# Mutating a minibinder against a class IV adenylate cyclase

The target was a class IV adenylate cyclase from a Calditrichota bacterium.

Target sequence: MGLNIEIKARCKNHKTIEEVMQKMNFPFEGSEVQTDTFFNVPHGRLKVREYNNKTAVLIPYIRPDVKTPRASDYVLLDIKEPNQTIDILESMFGIRLVVEKNRKIYHYDNIRVHLDSIEELGTFIELEGVVTKSDQREETLQKVELLMELFEIKDNDIVLNAYVDLIEKMKLDK

Starting binder sequence: GKKGRWTETPESRRLSRELPDMIAERFSRGDSPEEVLAEVQRRTESAVVYIITDTMYVVSFILGGRKYDLLFKLDPDSV

In silico complex, binder last:
């Protein structure tokens, strides 16, 4: 199991960043709509993620409250019947929240660059460095740091919370 | 036989440490991206200079079988 390096930041300049990535020939993977339906579970998190309202996965996971962000355990379970699965899980647990995002995906070597738009929250950029071997960690971190400088991502723009947590915090503050 | 994905020599390693400072100096003295490219091309393979903004450049090249992407920012107030 590899170690991922992840940075999430608020980002108002998606168009400018796309132009830089296109100029430098970063491969474009595509665009997708992800709809995450989170359920009320007593421990950890449980969600169904739908891609472009066509395919779906069930994702049980533990989000540990530790200093290292790489300690999350995920399982991705393909779902043949997403509507029926959501209905049953809603009956069992209730729906906590639904998060919909529009995501564009580019690549820089082993770094995934996500340009995210969430109606409730605005626009974000995520950098995800996939580290499959321990000797790749330093090189991957250097690539993430280069992209942060290239895209002018500032420390004040960095966000530590998941989108679902940000939406819940916003709703509670109203 | 194949010993890896790239060939590195003591000379290419030394040059990889020296090139960033040389490139930075040329940009600082006002050399154009084309002039910087010409110098980097003499010592590397597949060199490209990307103009990101008026004050930000990326210089990409292959040296000793390794790819380098170097980012340079210029002080807009430099003389």
């Amino acid at each position: 199991m590899g170690l991922n390096i992840e940075i999430k930041a608020r980002c108002k300049n998606h168009k400018t960043i796309e132009e830089v990535m296109q100029k430098m020939n970063f491969p474009f993977e595509g665009s997708e709509v992800q709809t995450d339906t989170f359920f009320n579970v007593p421990h950890g998190r449980l969600k169904v993620r739908e891609y472009n309202n066509k395919t779906a996965v069930l994702i049980p996971y533990i989000r540990p409250d530790v200093k290292t962000p790489r300690a999350s355990d995920y399982v991705l379970l393909d779902i043949k019947e997403p509507n029926q699965t959501i209905d049953i899980l809603e009956s069992m647990f209730g729906i906590r929240l639904v998060v919909e995002k529009n995501r564009k995906i580019y690549h820089y070597d082993n770094i995934r660059v996500h340009l995210d738009s969430i109606e409730e929250l605005g626009t974000f950029i995520e950098l995800e460095g996939v580290v499959t071997k321990s000797d790749q960690r330093e090189e991957t971190l250097q690539k993430v740091e280069l992209l942060m400088e290239l895209f002018e991502i500032k420390d004040n723009d960095i966000v530590l919370n998941a989108y679902v947590d940000l939406i819940e915090k916003m709703k509670l503050d109203k | 036989g194949k010993k890896g994905r790239w060939t590195e020599t003591p000379e290419s390693r030394r040059l990889s440490r020296e090139l960033p400072d040389m490139i930075a100096e040329r940009f600082s003295r006002g050399d154009s991206p084309e002039e910087v490219l010409a110098e980097v091309q003499r010592r590397t393979e597949s060199a490209v200079v990307y103009i990101i903004t008026d004050t930000m450049y990326v210089v990409s090249f292959i040296l000793g079988g390794r790819k380098y992407d170097l980012l340079f920012k210029l002080d807009p107030d430099s003389v």

All structures and outcomes below were computed from models of the binding interface, and none was measured.

## 1. E11→N + M56→R

The E11→N + M56→R form of the binder was predicted to grip the target far more tightly. M56, on the binder's third strand, had rested against target L150 and E152. Arginine still lay against E152, but added a salt bridge to it and hydrogen bonds to the target backbone at E149 and L150. Backbone carbonyls near a helix end, with an acidic residue alongside, suit a positively charged hydrogen-bond donor.

In a binder loop, N11 grazed target Q142 and L146, where E11 had made no steady contact, and R14 gained a salt bridge to target E139. R56 seemed the larger contributor, though it was not tested alone. This mutant became the parent sequence, the design on which further mutations were made.

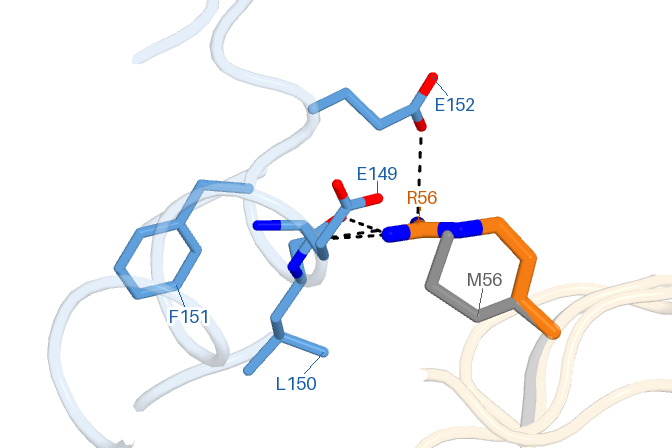
M56→R beside target E149, L150, F151 and E152, with the old side chain gray, the new one orange and target residues blue. Each close-up shows one of several predicted models, with close polar atoms joined by dashes; only those that persist from model to model count as bonds in the text.

## 2. I52→R + R56→H

With I52→R + R56→H, predicted affinity fell steeply. The mutant could not be placed reliably on the target. In the parent, I52 on the second strand had nestled against target V20 and L150, a nonpolar patch ill suited to a charge. Histidine, shorter and usually neutral, was also unlikely to reproduce the bonds of R56.

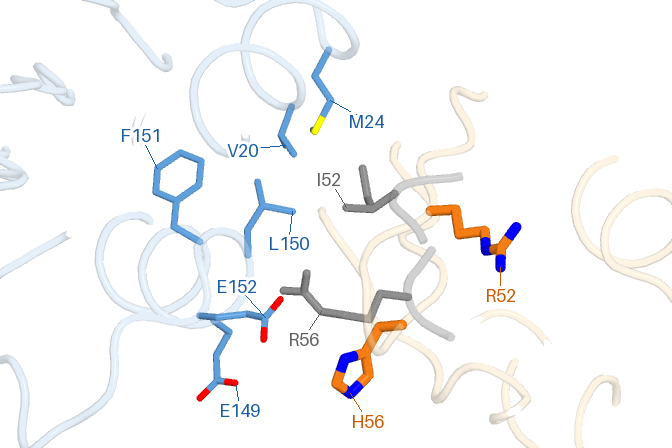
I52→R + R56→H laid onto the parent's pose, near target V20, M24, L150 and E152.

## 3. R14→K + Y50→V

The computed affinity conferred by R14→K + Y50→V trailed far behind that of the parent sequence. No dependable binding arrangement emerged. Y50, on the binder's second strand, had covered target K23 and M24, and valine offered much less surface. Lysine retained the charge of R14, but perhaps not the geometry for pairing with target E139.

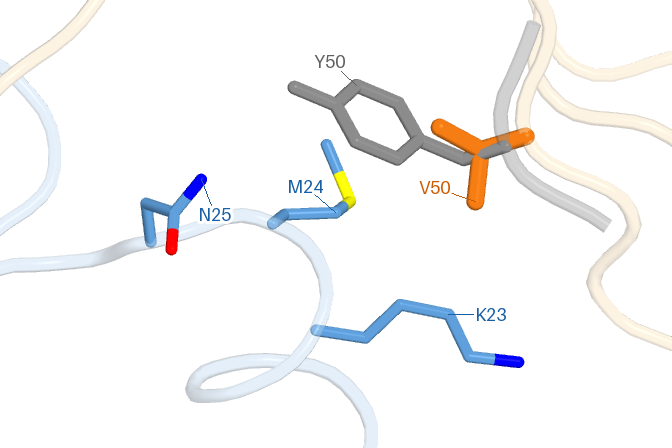
Y50→V laid onto the parent's pose, beside target K23, M24 and N25.

## 4. I51→V + R56→Y

I51→V + R56→Y on the target: a probable large impairment. On the second strand, V51 kept the hydrogen bond to target K23, as expected of a bond made through the binder's backbone. Y56 still bonded to the target backbone at E149 and L150 and leaned on L150, but it lost the salt bridge and packing with E152. Binder I52 also slipped off L150. Hydrogen bonding at position 56 apparently did not suffice to hold the interface as it was.

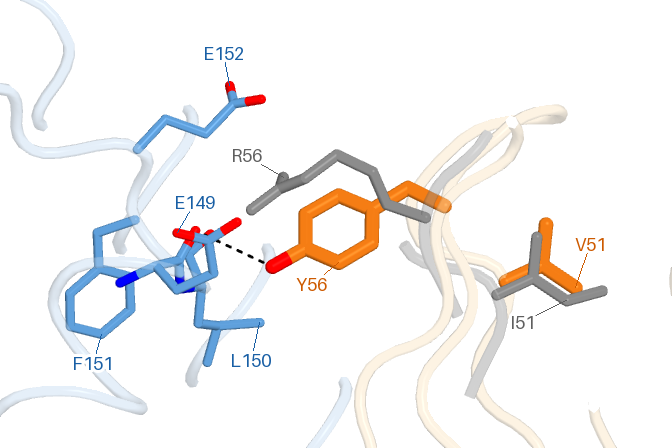
R56→Y + I51→V, with target E149, L150, F151 and E152.

## 5. R14→L + Y50→F

The R14→L + Y50→F form was modelled as gripping the target far less tightly. Uncharged L14 could not replace the salt bridge to target E139 and found no lasting partner. F50 stayed on target M24 but left K23, and the binder shifted position on the target.

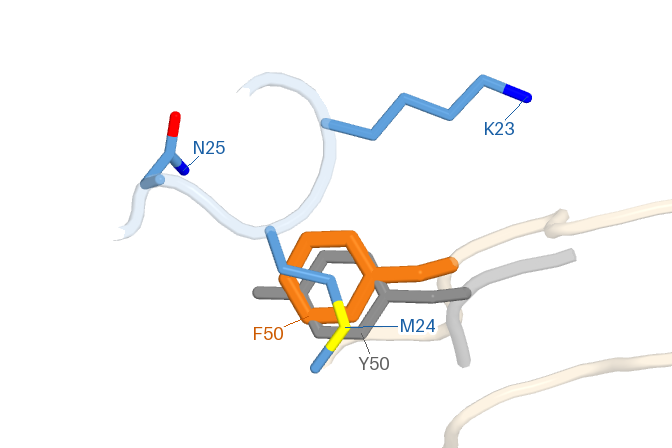
Y50→F beside target K23, M24 and N25.

## 6. S12→A + Y50→F

With S12→A + Y50→F, expected affinity fell. Loop residue A12 skimmed target Q142 just as serine had, F50 covered target K23 and M24 like tyrosine, and binder I52 even gained contact with M24. These contacts did not explain the decline. It was milder than in mutant 5, however, which suggested that R14→L had added to the damage there.

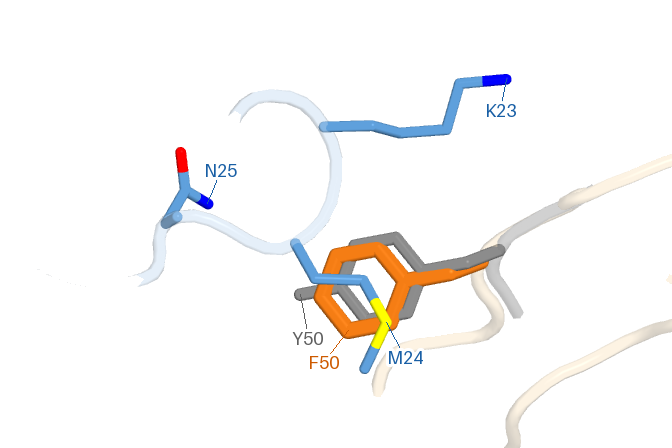
Y50→F with target K23, M24 and N25.

## 7. N11→E + R56→Y

The predicted affinity conferred by N11→E + R56→Y lay well below the parent's, by a large margin. The model offered no trustworthy complex to inspect. The mutations restored the original glutamate to the binder loop and removed the positive charge facing target E152, plausibly a poor combination against an acidic surface.

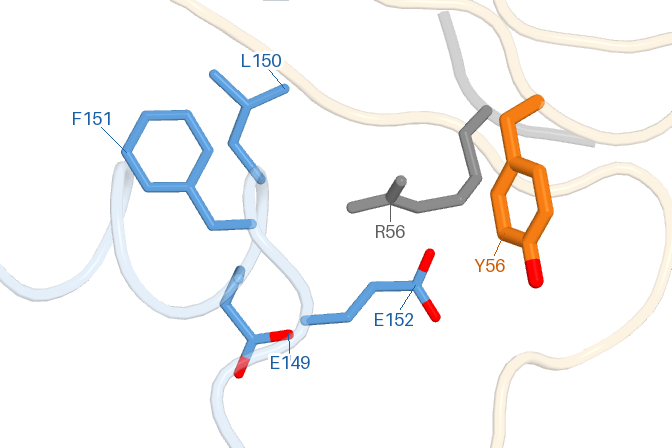
R56→Y laid onto the parent's pose, near target E149, L150, F151 and E152.

## 8. P10→S + R13→S

P10→S + R13→S on the target: a probable improvement. P10, on the first strand, had made no steady contact, whereas S10 brushed target Q142 and L146. In the adjoining loop, S13 gave up the salt bridge from R13 to target E138 and made a backbone hydrogen bond to Q142.

Unchanged neighbours benefited too: binder T9 settled on target L146, and N11 formed a hydrogen bond to target Y108. Replacing a rigid proline and a bulky arginine may have let this segment fit more closely, outweighing the lost charge pair. This mutant became the new parent sequence.

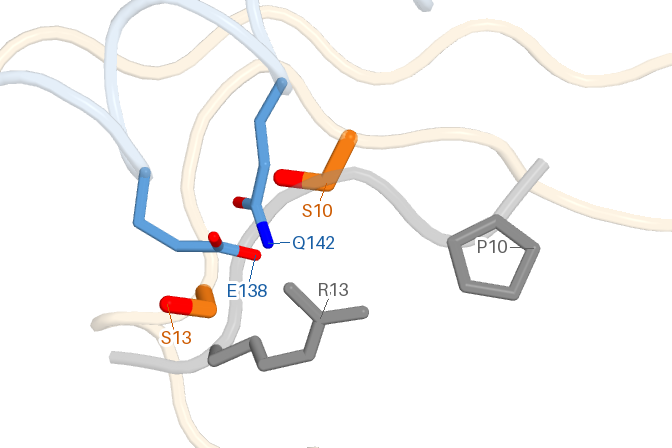
R13→S + P10→S, with target E138 and Q142.

## 9. N11→M + L71→K

The N11→M + L71→K form was predicted to hold the target much more loosely, and its placement was uncertain. Methionine lacked the amide with which N11 had bonded to target Y108. L71, on the fourth strand, had sat against target E149 and L150. Although lysine might seem a match for E149, it probably brought charge into a spot that favored nonpolar packing.

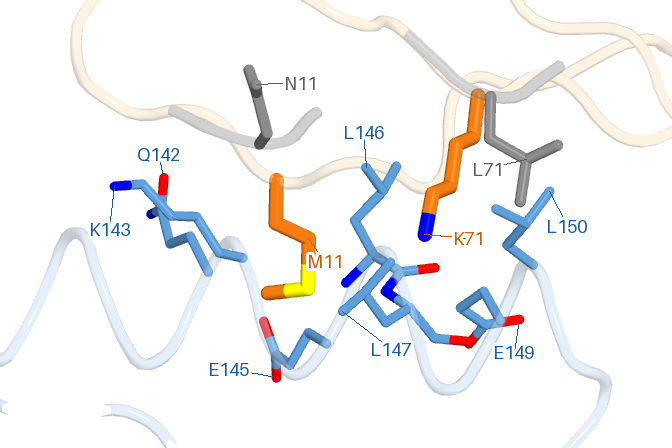
L71→K + N11→M laid onto the parent's pose, near target Q142, L146, E149 and L150.

## 10. I51→V + L71→Q

With I51→V + L71→Q, computed affinity dropped sharply. Again no convincing complex formed. Valine had preserved the backbone bond to target K23 in mutant 4, so suspicion fell more on Q71, another polar replacement for the leucine against target L150. A cost from V51 could not be excluded.

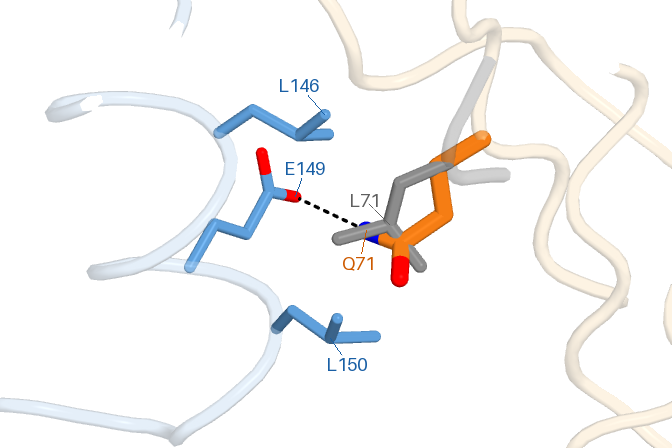
L71→Q beside target L146, E149 and L150.

## 11. R56→K + D69→W

The modelled affinity conferred by R56→K + D69→W fell far short of the parent's. K56 kept the salt bridge to target E152 and the bond to the L150 backbone, but lost the bond to E149 and the packing on E152. Lysine's compact tip presumably could not span what arginine's broad one had.

On the fourth strand, W69 touched target Y108 without the hydrogen bond that aspartate had made. Binder T9, N11 and S13 also lost their respective holds on target L146, Y108 and Q142.

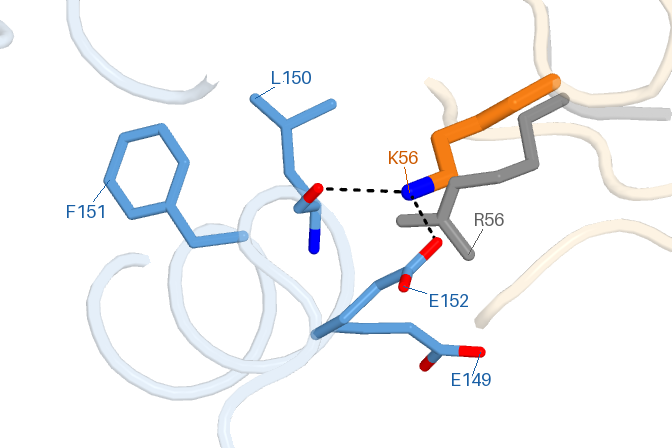
R56→K beside target E149, L150, F151 and E152.

## 12. S13→T + R56→N

S13→T + R56→N on the target: a probable severe impairment. Short, neutral N56 only grazed target E152, forfeiting the salt bridge and the hydrogen bonds to the target backbone. T13 stayed near target Q142 but no longer bonded to it. Binder T9 left target E149, and a new contact between L71 and target L146 did not compensate.

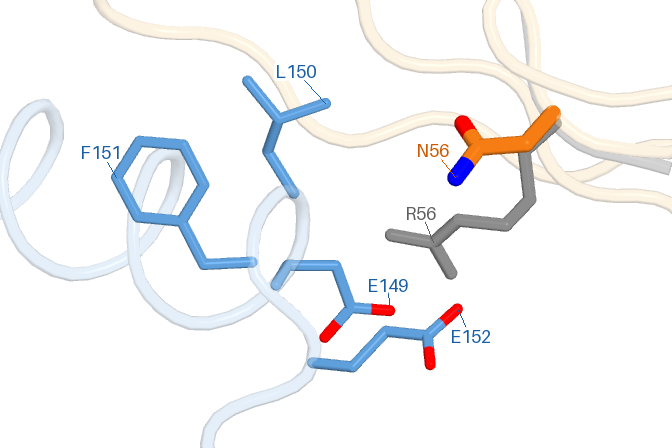
R56→N beside target E149, L150, F151 and E152.

## 13. Y50→L + K73→V

The Y50→L + K73→V form was expected to grip the target less tightly. L50 still rested on target K23 and M24. On the fourth strand, V73 lost the salt bridge from K73 to target E149 and made no steady contact instead. That loss was the visible explanation, although leucine may also have been a poorer cover than tyrosine.

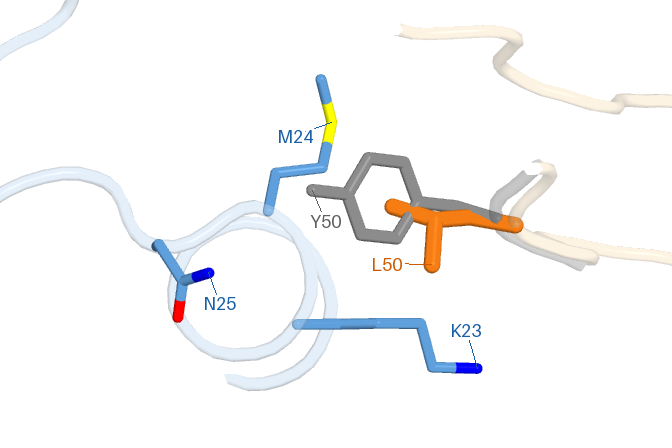
Y50→L beside target K23, M24 and N25.

## 14. S10→D + N11→Q

With S10→D + N11→Q, predicted affinity declined. D10 lost serine's light touch on target Q142 and L146. The longer Q11 lay against target E145 and L146 instead of bonding to Y108. Binder T9 came away from L146 and E149, and S13 lost its bond to Q142, suggesting that this segment's fit depended on its residues acting together.

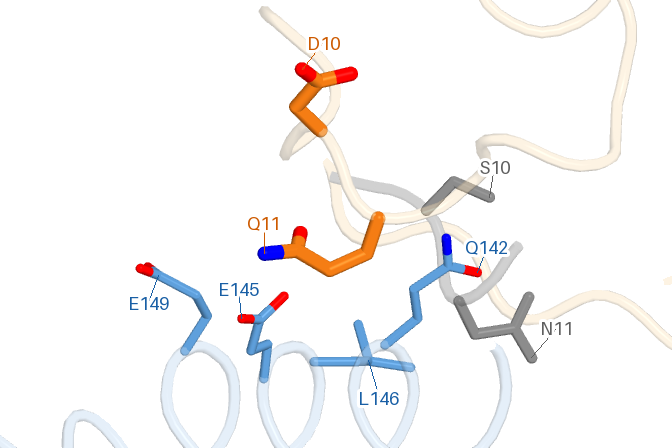
N11→Q + S10→D, with the old binder laid onto the new pose, near target Q142, E145, L146 and E149.

## 15. R56→Q + D69→W

The computed affinity conferred by R56→Q + D69→W was far below that of the parent sequence. The mutant had no well-defined position on the target. Glutamine could not form a salt bridge with target E152, and tryptophan had already failed to hydrogen-bond to target Y108 in mutant 11. Either could have been responsible.

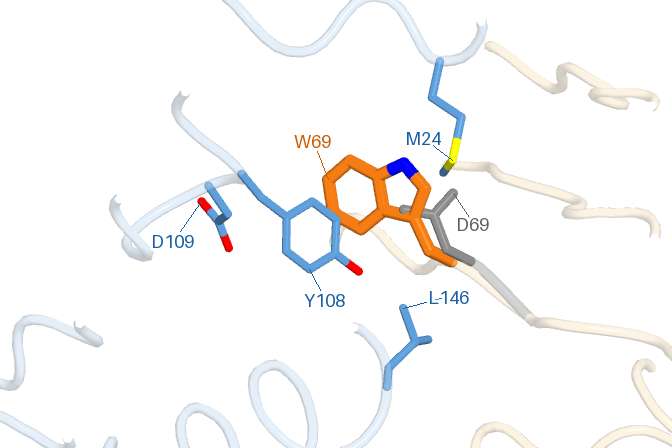
D69→W near target M24, Y108, D109 and L146.

## 16. R14→H + D69→E

R14→H + D69→E on the target: a probable major impairment. H14 lost the salt bridge to target E139 and merely brushed Q142, while E69 kept its hydrogen bond and packing with target Y108. Binder I52 gained target M24, but T9, N11 and S13 let go of L146, Y108 and Q142. R14 may have anchored that segment, though the same contacts vanished in mutant 11, which also enlarged residue 69.

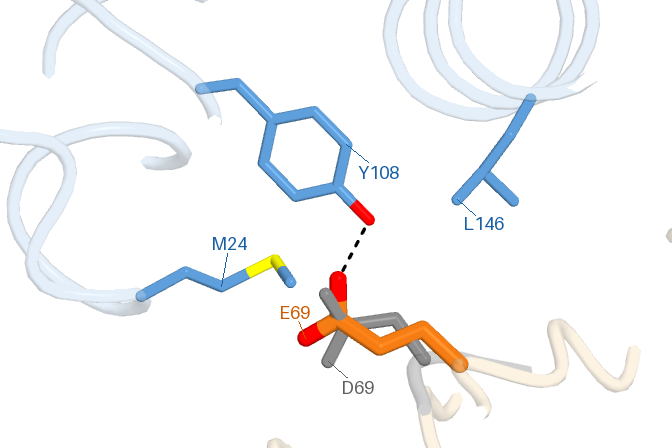
D69→E near target M24, Y108 and L146.

## What this target wants from a binder

The best design was mutant 8, carrying P10→S + E11→N + R13→S + M56→R. It was predicted to bind far better than the starting binder, with a confidently modelled interface.

Final binder sequence: GKKGRWTETSNSSRLSRELPDMIAERFSRGDSPEEVLAEVQRRTESAVVYIITDTRYVVSFILGGRKYDLLFKLDPDSV

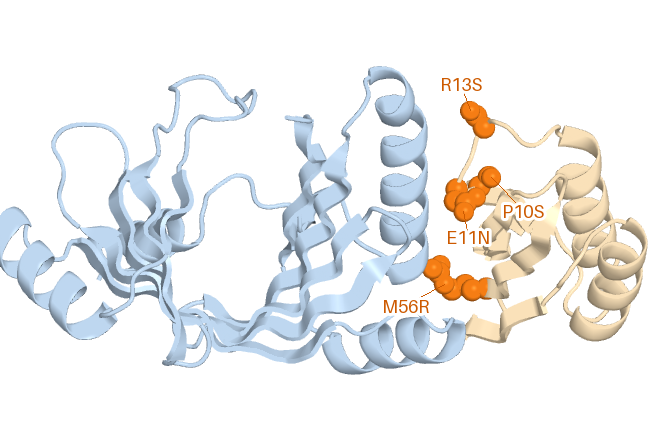
The whole final complex, with the target pale blue, the binder pale orange and side chains that differ from the start as orange spheres.

The predictions favored a nonpolar core: binder Y50 on target K23 and M24, I52 on V20 and L150, V58 on M24, and L71 on E149 and L150. The backbone of binder I51 added a hydrogen bond to target K23.

Around this core they favored positive side chains facing the target's glutamates: R14 with E139, K73 with E149, and R56 with E152 and the neighbouring backbone. Small polar residues suited the rest, with binder N11 and D69 bonding to target Y108, T9 resting on L146 and E149, S10 alongside, and the S13 backbone bonding to Q142.

The models disfavored charged or polar residues at binder positions 52 and 71, longer side chains at 11 and 69, and replacements for R14, Y50 or R56, even similar ones. Because every mutant carried paired mutations, these preferences remained inferences.